# Designing a nanobody against a heavy metal transport/detoxification protein

The target is a heavy metal transport/detoxification protein from Actinomycetes.

Target sequence: MTTGYAVTGMTCGHCATSVTNELNRVPGVETVSVDVEGGTVTIGSTTALDDEAVRAAVDEAGYQLTGKI

Starting nanobody, numbered sequentially along the chain: QVQLVESGGGLVQAGGSLRLSCAVSGRTDSVKTVGWFRQAPGKEREFVAGIQLGLGTTYVADSAKGRFTISRDNAKNSVYLQMDSLKPEDTALYYCAASEAYVARGGFRERNFDYWGQGTQVTVSS

Computed backbone of the complex, before any changes:
């Protein structure tokens, strides 16, 4: 299944790798696709994600989760 | 749009080493993760090792831990699998695969890879 999140603060070329590294620690995450210009992160998973765990990972990467798509 | 060509397979004695290469061409900027999978006769294809091309983060399956190392050479658009201390049970057809997504530790499954090479045979004799 895939879940999209709106994320602000992603302004550099390395934002995708930073977010992916933190999301790697969230249980159930299999894939991460990042659209820096669009401000979105799309996460592939085997089960429904814990939205607060995703928010914490995005915060730890230095960005801000603003919504769920 | 992305082509993968494996090379470096062959016949080797148990305890020996081989280095597999995966040459990546086409829309190489779209590839975020490369993985190696293998399929022994009569078995399902299984994950061996993977690398996220951004940070260079690597993952190795438990069966290969300490024996196999995955690396990349961006100048040649190539990913390598160094296989040391080879065992007869490592005998398989080895496939290189690529994903346009960053693949997390738990996501190295066939369904998460968009492009596949033809495979290179590795045979380890006792």
């Amino acid at each position: 299944m895939t879940t999209g999140y709106a994320v602000t603060g992603m302004t550099c070329g390395h934002c995708a790798t930073s977010v992916t590294n933190e999301l790697n620690r969230v249980p159930g995450v299999e894939t991460v696709s990042v659209d820096v210009e669009g401000g979105t992160v799309t996460i592939g998973s085997t089960t429904a994600l814990d939205d607060e765990a995703v928010r914490a990972a995005v915060d730890e990467a230095g960005y801000q989760l603003t919504g769920k798509i | 749009q992305v082509q993968l060509v494996e090379s470096g397979g062959g016949l080797v004695q148990a305890g020996g080493s081989l280095r597999l290469s995966c040459a990546v061409s086409g829309r190489t900027d779209s590839v975020k993760t490369v993985g190696w999978f293998r399929q022994a006769p009569g078995k399902e294809r299984e994950f061996v090792a993977g690398i996220q091309l951004g940070l260079g983060t690597t993952y190795v399956a438990d069966s290969a831990k300490g024996r196999f190392t995955i690396s990349r050479d961006n100048a040649k658009n190539s990913v390598y699998l160094q296989m040391d201390s080879l065992k007869p049970e490592d005998t398989a057809l080895y496939y290189c695969a690529a994903s346009e997504a960053y693949v997390a530790r738990g996501g190295f499954r066939e369904r998460n890879f968009d492009y596949w090479g033809q495979g290179t045979q590795v045979t380890v004799s006792s």

All structures and binding effects here are computed predictions, not experimental measurements.

1. True or false: changing the nanobody's G to K at position 106 and G to Y at position 107 is predicted to improve on the starting design. False, predicted binding is weaker. Both CDR3 glycines only graze target E30, and the mutant has no reliable modelled placement. The loop may need glycine's small size or flexibility, but the paired edits cannot be judged separately. The starting design remains the current lead.

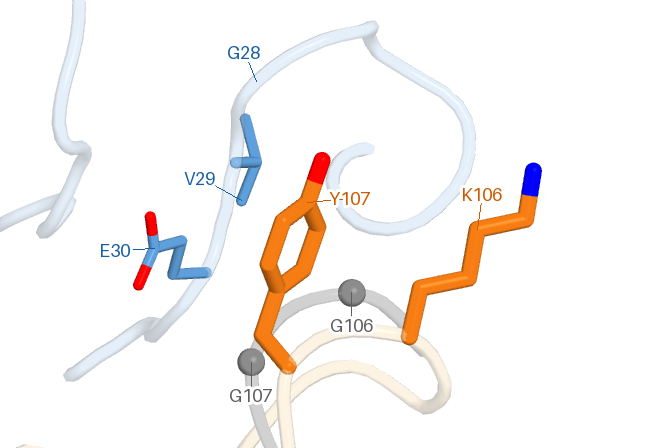
G to K at position 106 and G to Y at position 107 near target G28, V29 and E30, with old side chains gray, new ones orange and target residues blue. In every panel, a dashed line is a polar contact in that particular model; the text goes by what most predictions agree on, which may be fewer bonds.

2. Does A to R at position 104 improve the predicted fit to the target? No, modelled binding worsens sharply. In CDR3, A104 nestles against target N24, V29 and E30 and forms a backbone-to-backbone hydrogen bond with E30. With arginine, no dependable pose emerges. Although its charge complements E30, its long side chain probably lacks room here.

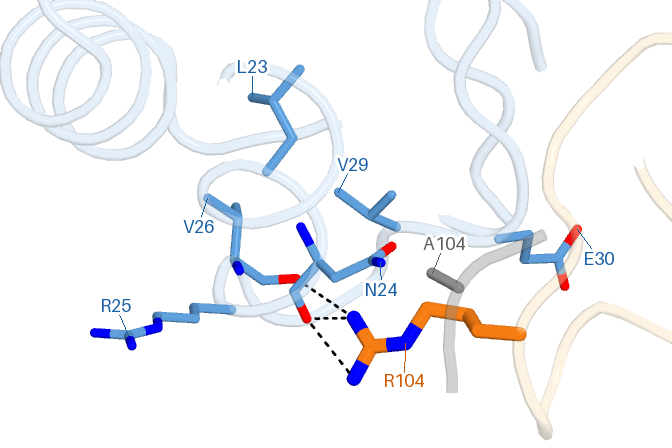
A to R at position 104, beside target N24, V29 and E30.

3. Determine whether predicted binding rises after N to T at position 112. No, it falls. N112 in CDR3 hydrogen-bonds to target E30 and rests against T31, whereas the mutant's placement is uncertain. Threonine is also polar, but it is shorter and branched, so it may not reach the same partners.

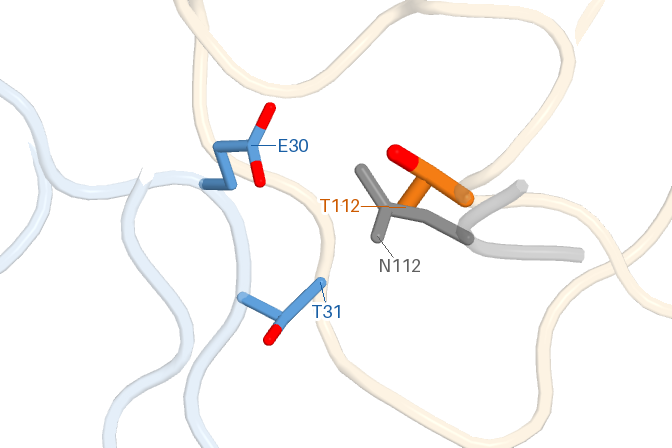
N to T at position 112, near target E30 and T31.

4. True or false: the mutant with R to H at position 105 is expected to outperform the current lead. False, the two roughly tie. R105 in CDR3 only brushes target N24, and histidine makes no lasting contact. This side chain seems to contribute little, and the edit is not kept.

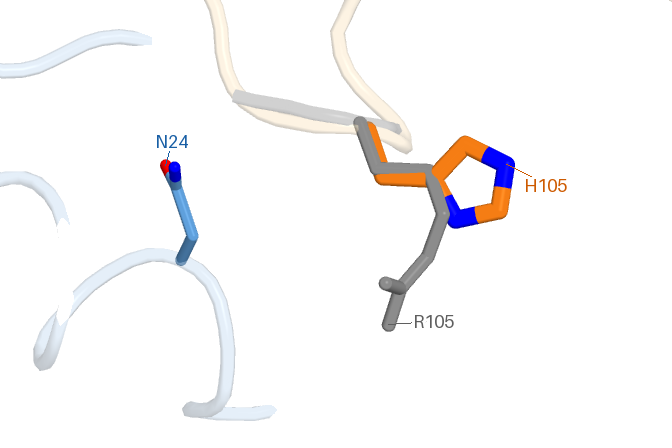
R to H at position 105, near target N24.

5. Does A to V at position 101 improve predicted complementarity? Yes, modelled binding improves greatly. Both residues lie against T31 on a target strand, and valine's extra methyl groups plausibly fill that spot more snugly. Elsewhere, binder T57 gains a hydrogen bond to target N21. This mutant becomes the current lead.

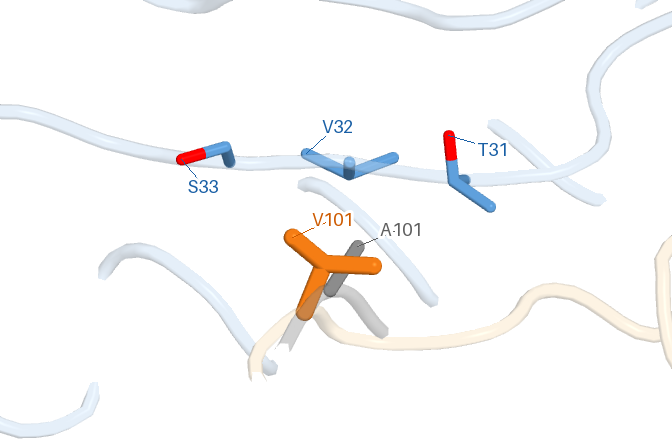
A to V at position 101, beside target T31, V32 and S33.

6. Determine whether computed binding rises after K to H at position 32 and L to P at position 55. Yes, it rises. Position 32 in CDR1 has no stable target contact with either residue. In CDR2, L55 touches target H14 and T17, while P55 sits against the helical residues T17 and T20. Binder Q52 gains a hydrogen bond to N24, and binder Y102 gains contact with V32 while losing A16. The hydrogen bonds from binder T57 to N21 and binder Y59 to N24 disappear. This comparison alone cannot divide the credit, and both edits enter the current lead.

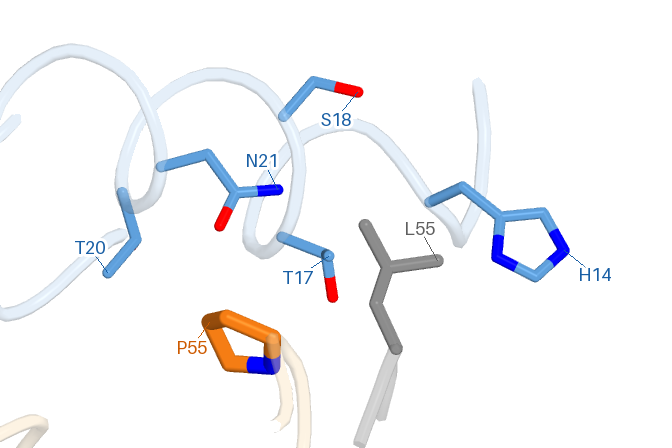
L to P at position 55, near target H14, T17, T20 and N21.

7. True or false: V to I at position 101 together with G to T at position 107 is predicted to beat the current lead. False, it does far worse. Binder V101 lies against target T31 and G107 skims E30, but the mutant cannot be placed with confidence. Isoleucine may overfill its spot, threonine may strain the loop, or both.

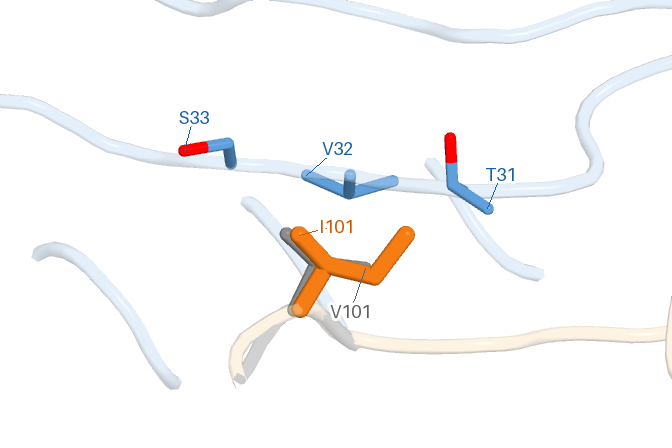
V to I at position 101 near target T31, V32 and S33, with the mutant laid onto the earlier design's pose.

8. Does A to H at position 104 improve the modelled interface? No, predicted binding is much weaker. Histidine keeps alanine's backbone hydrogen bond with target E30, adds a hydrogen bond to N24, and presses against T20, L23, N24 and the stretch from V29 to V32. More contact need not mean a better fit: the ring may crowd the space between helix and strand, or bury polar atoms without suitable partners.

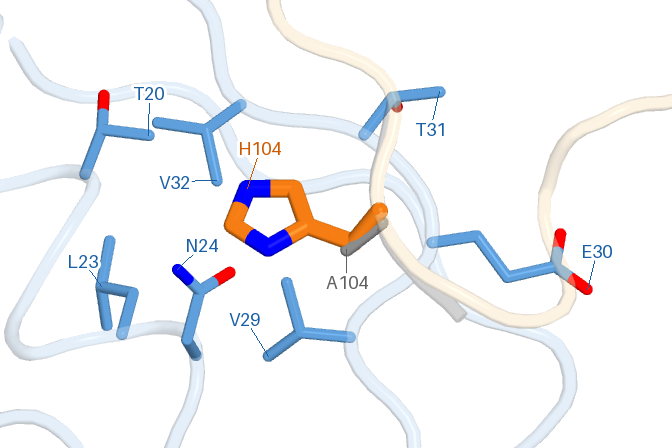
A to H at position 104, among target T20, L23, N24, V29, E30, T31 and V32.

9. Determine whether predicted binding rises after Y to M at position 102. No, it falls steeply. Y102 in CDR3 rests on target T20 and V32, and its backbone hydrogen-bonds to that of V32. Methionine keeps this bond and the T20 contact but loses the packing against V32. Binder Q52 also loses its bond to N24, and P55 its contact with T20. New hydrogen bonds, from binder Y59 and the R105 backbone to N24 and from binder N112 to E30, do not compensate. A broad, rigid ring seems to bridge helix and strand better than a flexible chain.

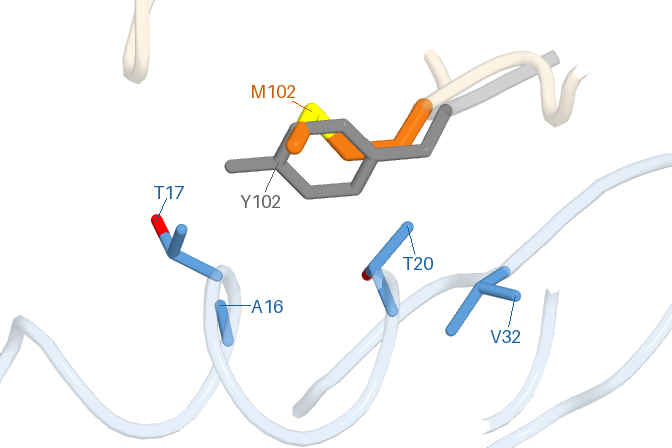
Y to M at position 102, near target A16, T17, T20 and V32.

10. True or false: restoring leucine, P to L at position 55, is expected to outperform the current lead. False, it underperforms by a wide margin. Leucine keeps target T17 but gives up T20. Binder Y102 loses its packing against V32, although A104 gains contact with V29. Because H32 stays in the binder, this mutant isolates proline's value. Its compact ring may hold CDR2 in a shape that suits the helix.

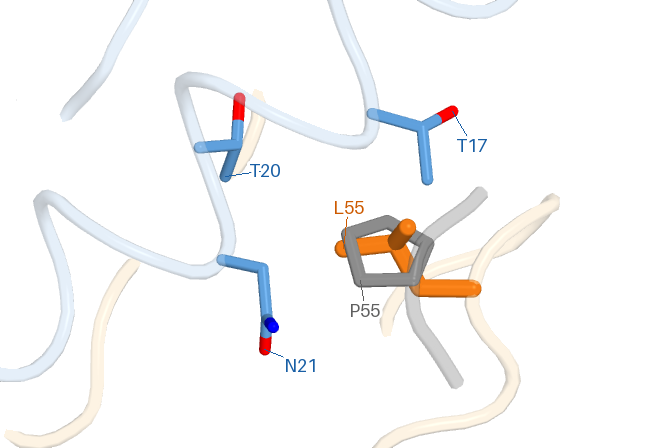
P to L at position 55, beside target T17, T20 and N21.

11. Does A to N at position 104 improve predicted complementarity? Yes, computed binding improves. Asparagine preserves the backbone hydrogen bond with target E30, lies against N24 and E30, and adds hydrogen bonds to the backbones of N24 and V29. Its small amide apparently finds polar partners in a space too tight for arginine or histidine. The edit joins the current lead.

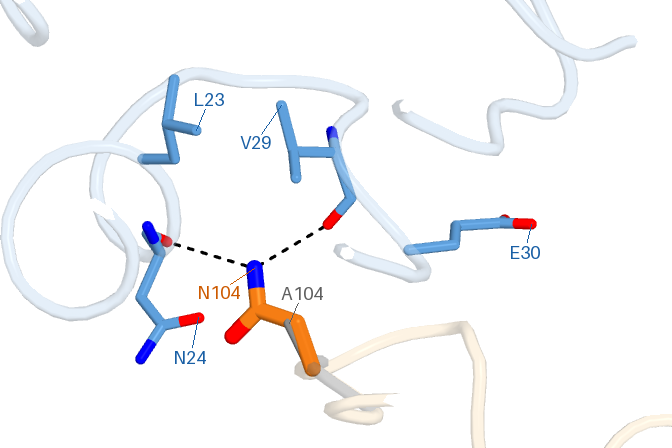
A to N at position 104, near target L23, N24, V29 and E30.

12. Determine whether modelled binding rises after G to P at position 106. No, it stays about level. Proline settles against target E30, which glycine hardly reaches, and binder R111 gains a salt bridge to E30. These contacts bring no clear benefit, but they suggest that glycine is not essential at 106. The current lead is unchanged.

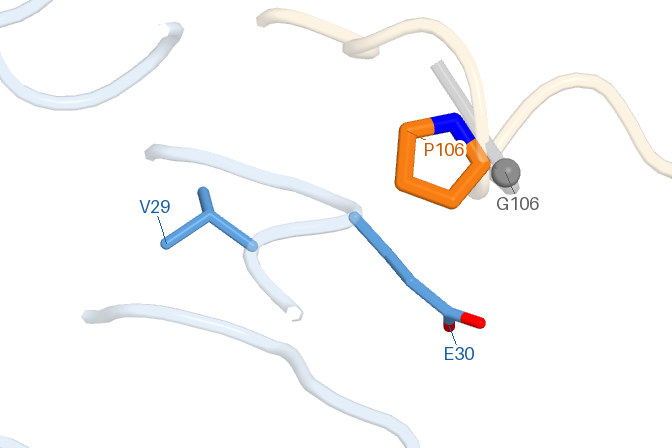
G to P at position 106, near target V29 and E30.

13. True or false: the mutant with E to K at position 100 is predicted to bind better than the current lead. True, it outperforms it. Neither residue at this CDR3 position holds a contact with the target, so contacts do not explain the gain. The target is acidic overall, and reversing a negative charge might help at a distance. The edit is carried forward.

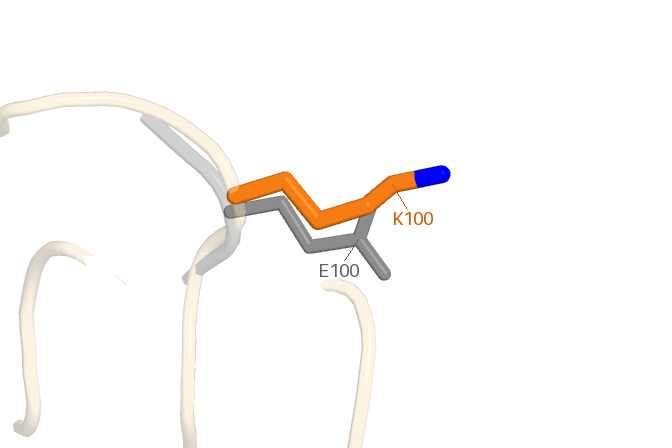
E to K at position 100, with no target residue close enough to draw.

14. Does K to N at position 100 combined with N to A at position 104 improve the predicted fit? No, expected binding worsens greatly. Position 100 remains out of steady contact. Alanine keeps the backbone bond with target E30 but loses asparagine's packing and its hydrogen bonds to the N24 and V29 backbones. That loss probably contributes, given mutant 11, though removing lysine may also matter.

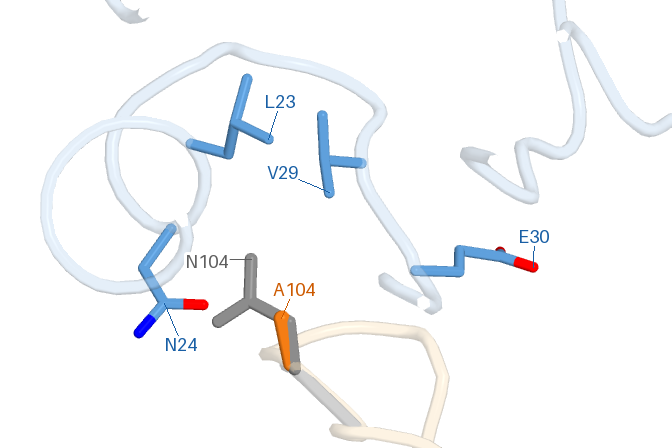
N to A at position 104, near target L23, N24, V29 and E30.

15. Determine whether computed binding rises after Y to L at position 102. No, it drops sharply. Tyrosine spans target T20 and V32 and pairs with the V32 backbone, while the leucine mutant yields no trustworthy pose. Together with methionine's result, this suggests that hydrophobicity alone cannot replace tyrosine.

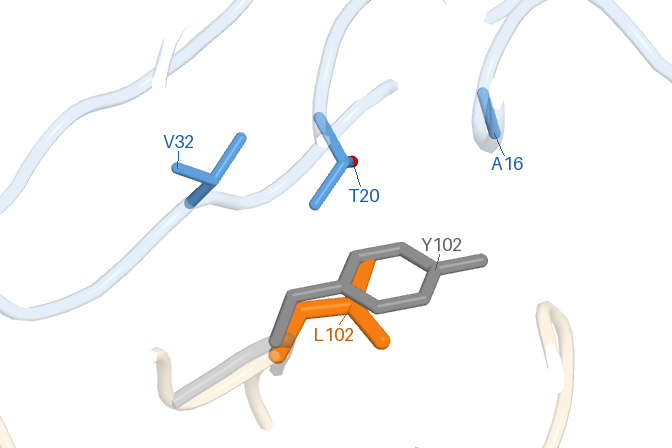
Y to L at position 102, near target A16, T20 and V32.

16. True or false: G to K at position 106 with G to S at position 107 is expected to surpass the current lead. False, it falls far behind. The glycines make only glancing contact with target E30, yet the mutant has no reliable placement. Every mutant replacing G107 fares worse, hinting that the loop needs glycine there, but each also carries another edit.

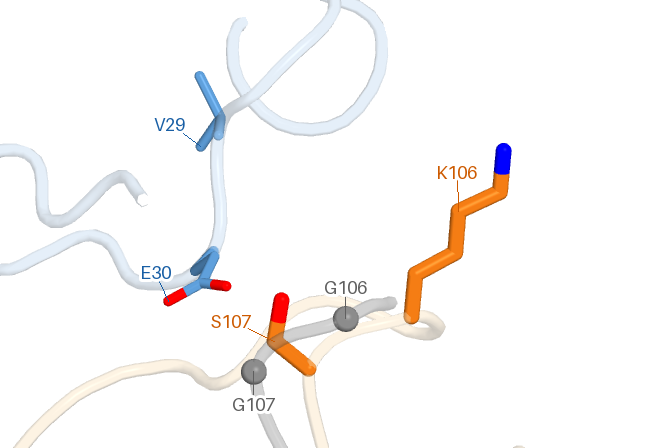
G to K at position 106 and G to S at position 107, near target V29 and E30.

The best design overall is mutant 13, which is predicted to bind far better than the start and has a confidently modelled interface. It carries K to H at position 32, L to P at position 55, E to K at position 100, A to V at position 101 and A to N at position 104.

Final sequence: QVQLVESGGGLVQAGGSLRLSCAVSGRTDSVHTVGWFRQAPGKEREFVAGIQLGPGTTYVADSAKGRFTISRDNAKNSVYLQMDSLKPEDTALYYCAASKVYVNRGGFRERNFDYWGQGTQVTVSS

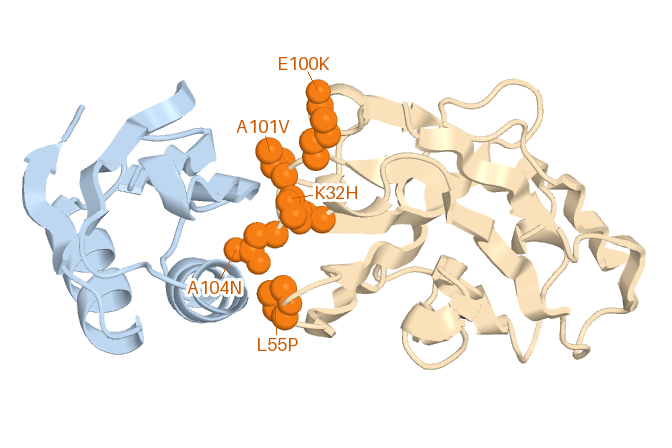
The final complex, with the target pale blue, the binder pale orange and side chains that differ from the start as orange spheres.

The predictions favor a binder that covers the target's helix at T17, T20 and N24 and the neighboring strand from E30 to S33. CDR3 carries most of this interface. It does best with a compact hydrophobic valine at 101 against T31 and S33, an aromatic tyrosine at 102 across T20 and V32, and a small polar asparagine at 104 bonding to the N24 and V29 backbones. The backbones of binder residues 102 and 104 pair with target V32 and E30, while binder R109 forms a salt bridge with E30 and N112 rests on T31. In CDR2, proline at 55 fits against T17 and T20, and Q52 hydrogen-bonds to N24. Lysine is preferred to glutamate at 100, despite making no steady contact.

The predictions argue against arginine or histidine at 104, methionine or leucine at 102, leucine at 55 and threonine at 112. More tentatively, they favor keeping glycine at 107.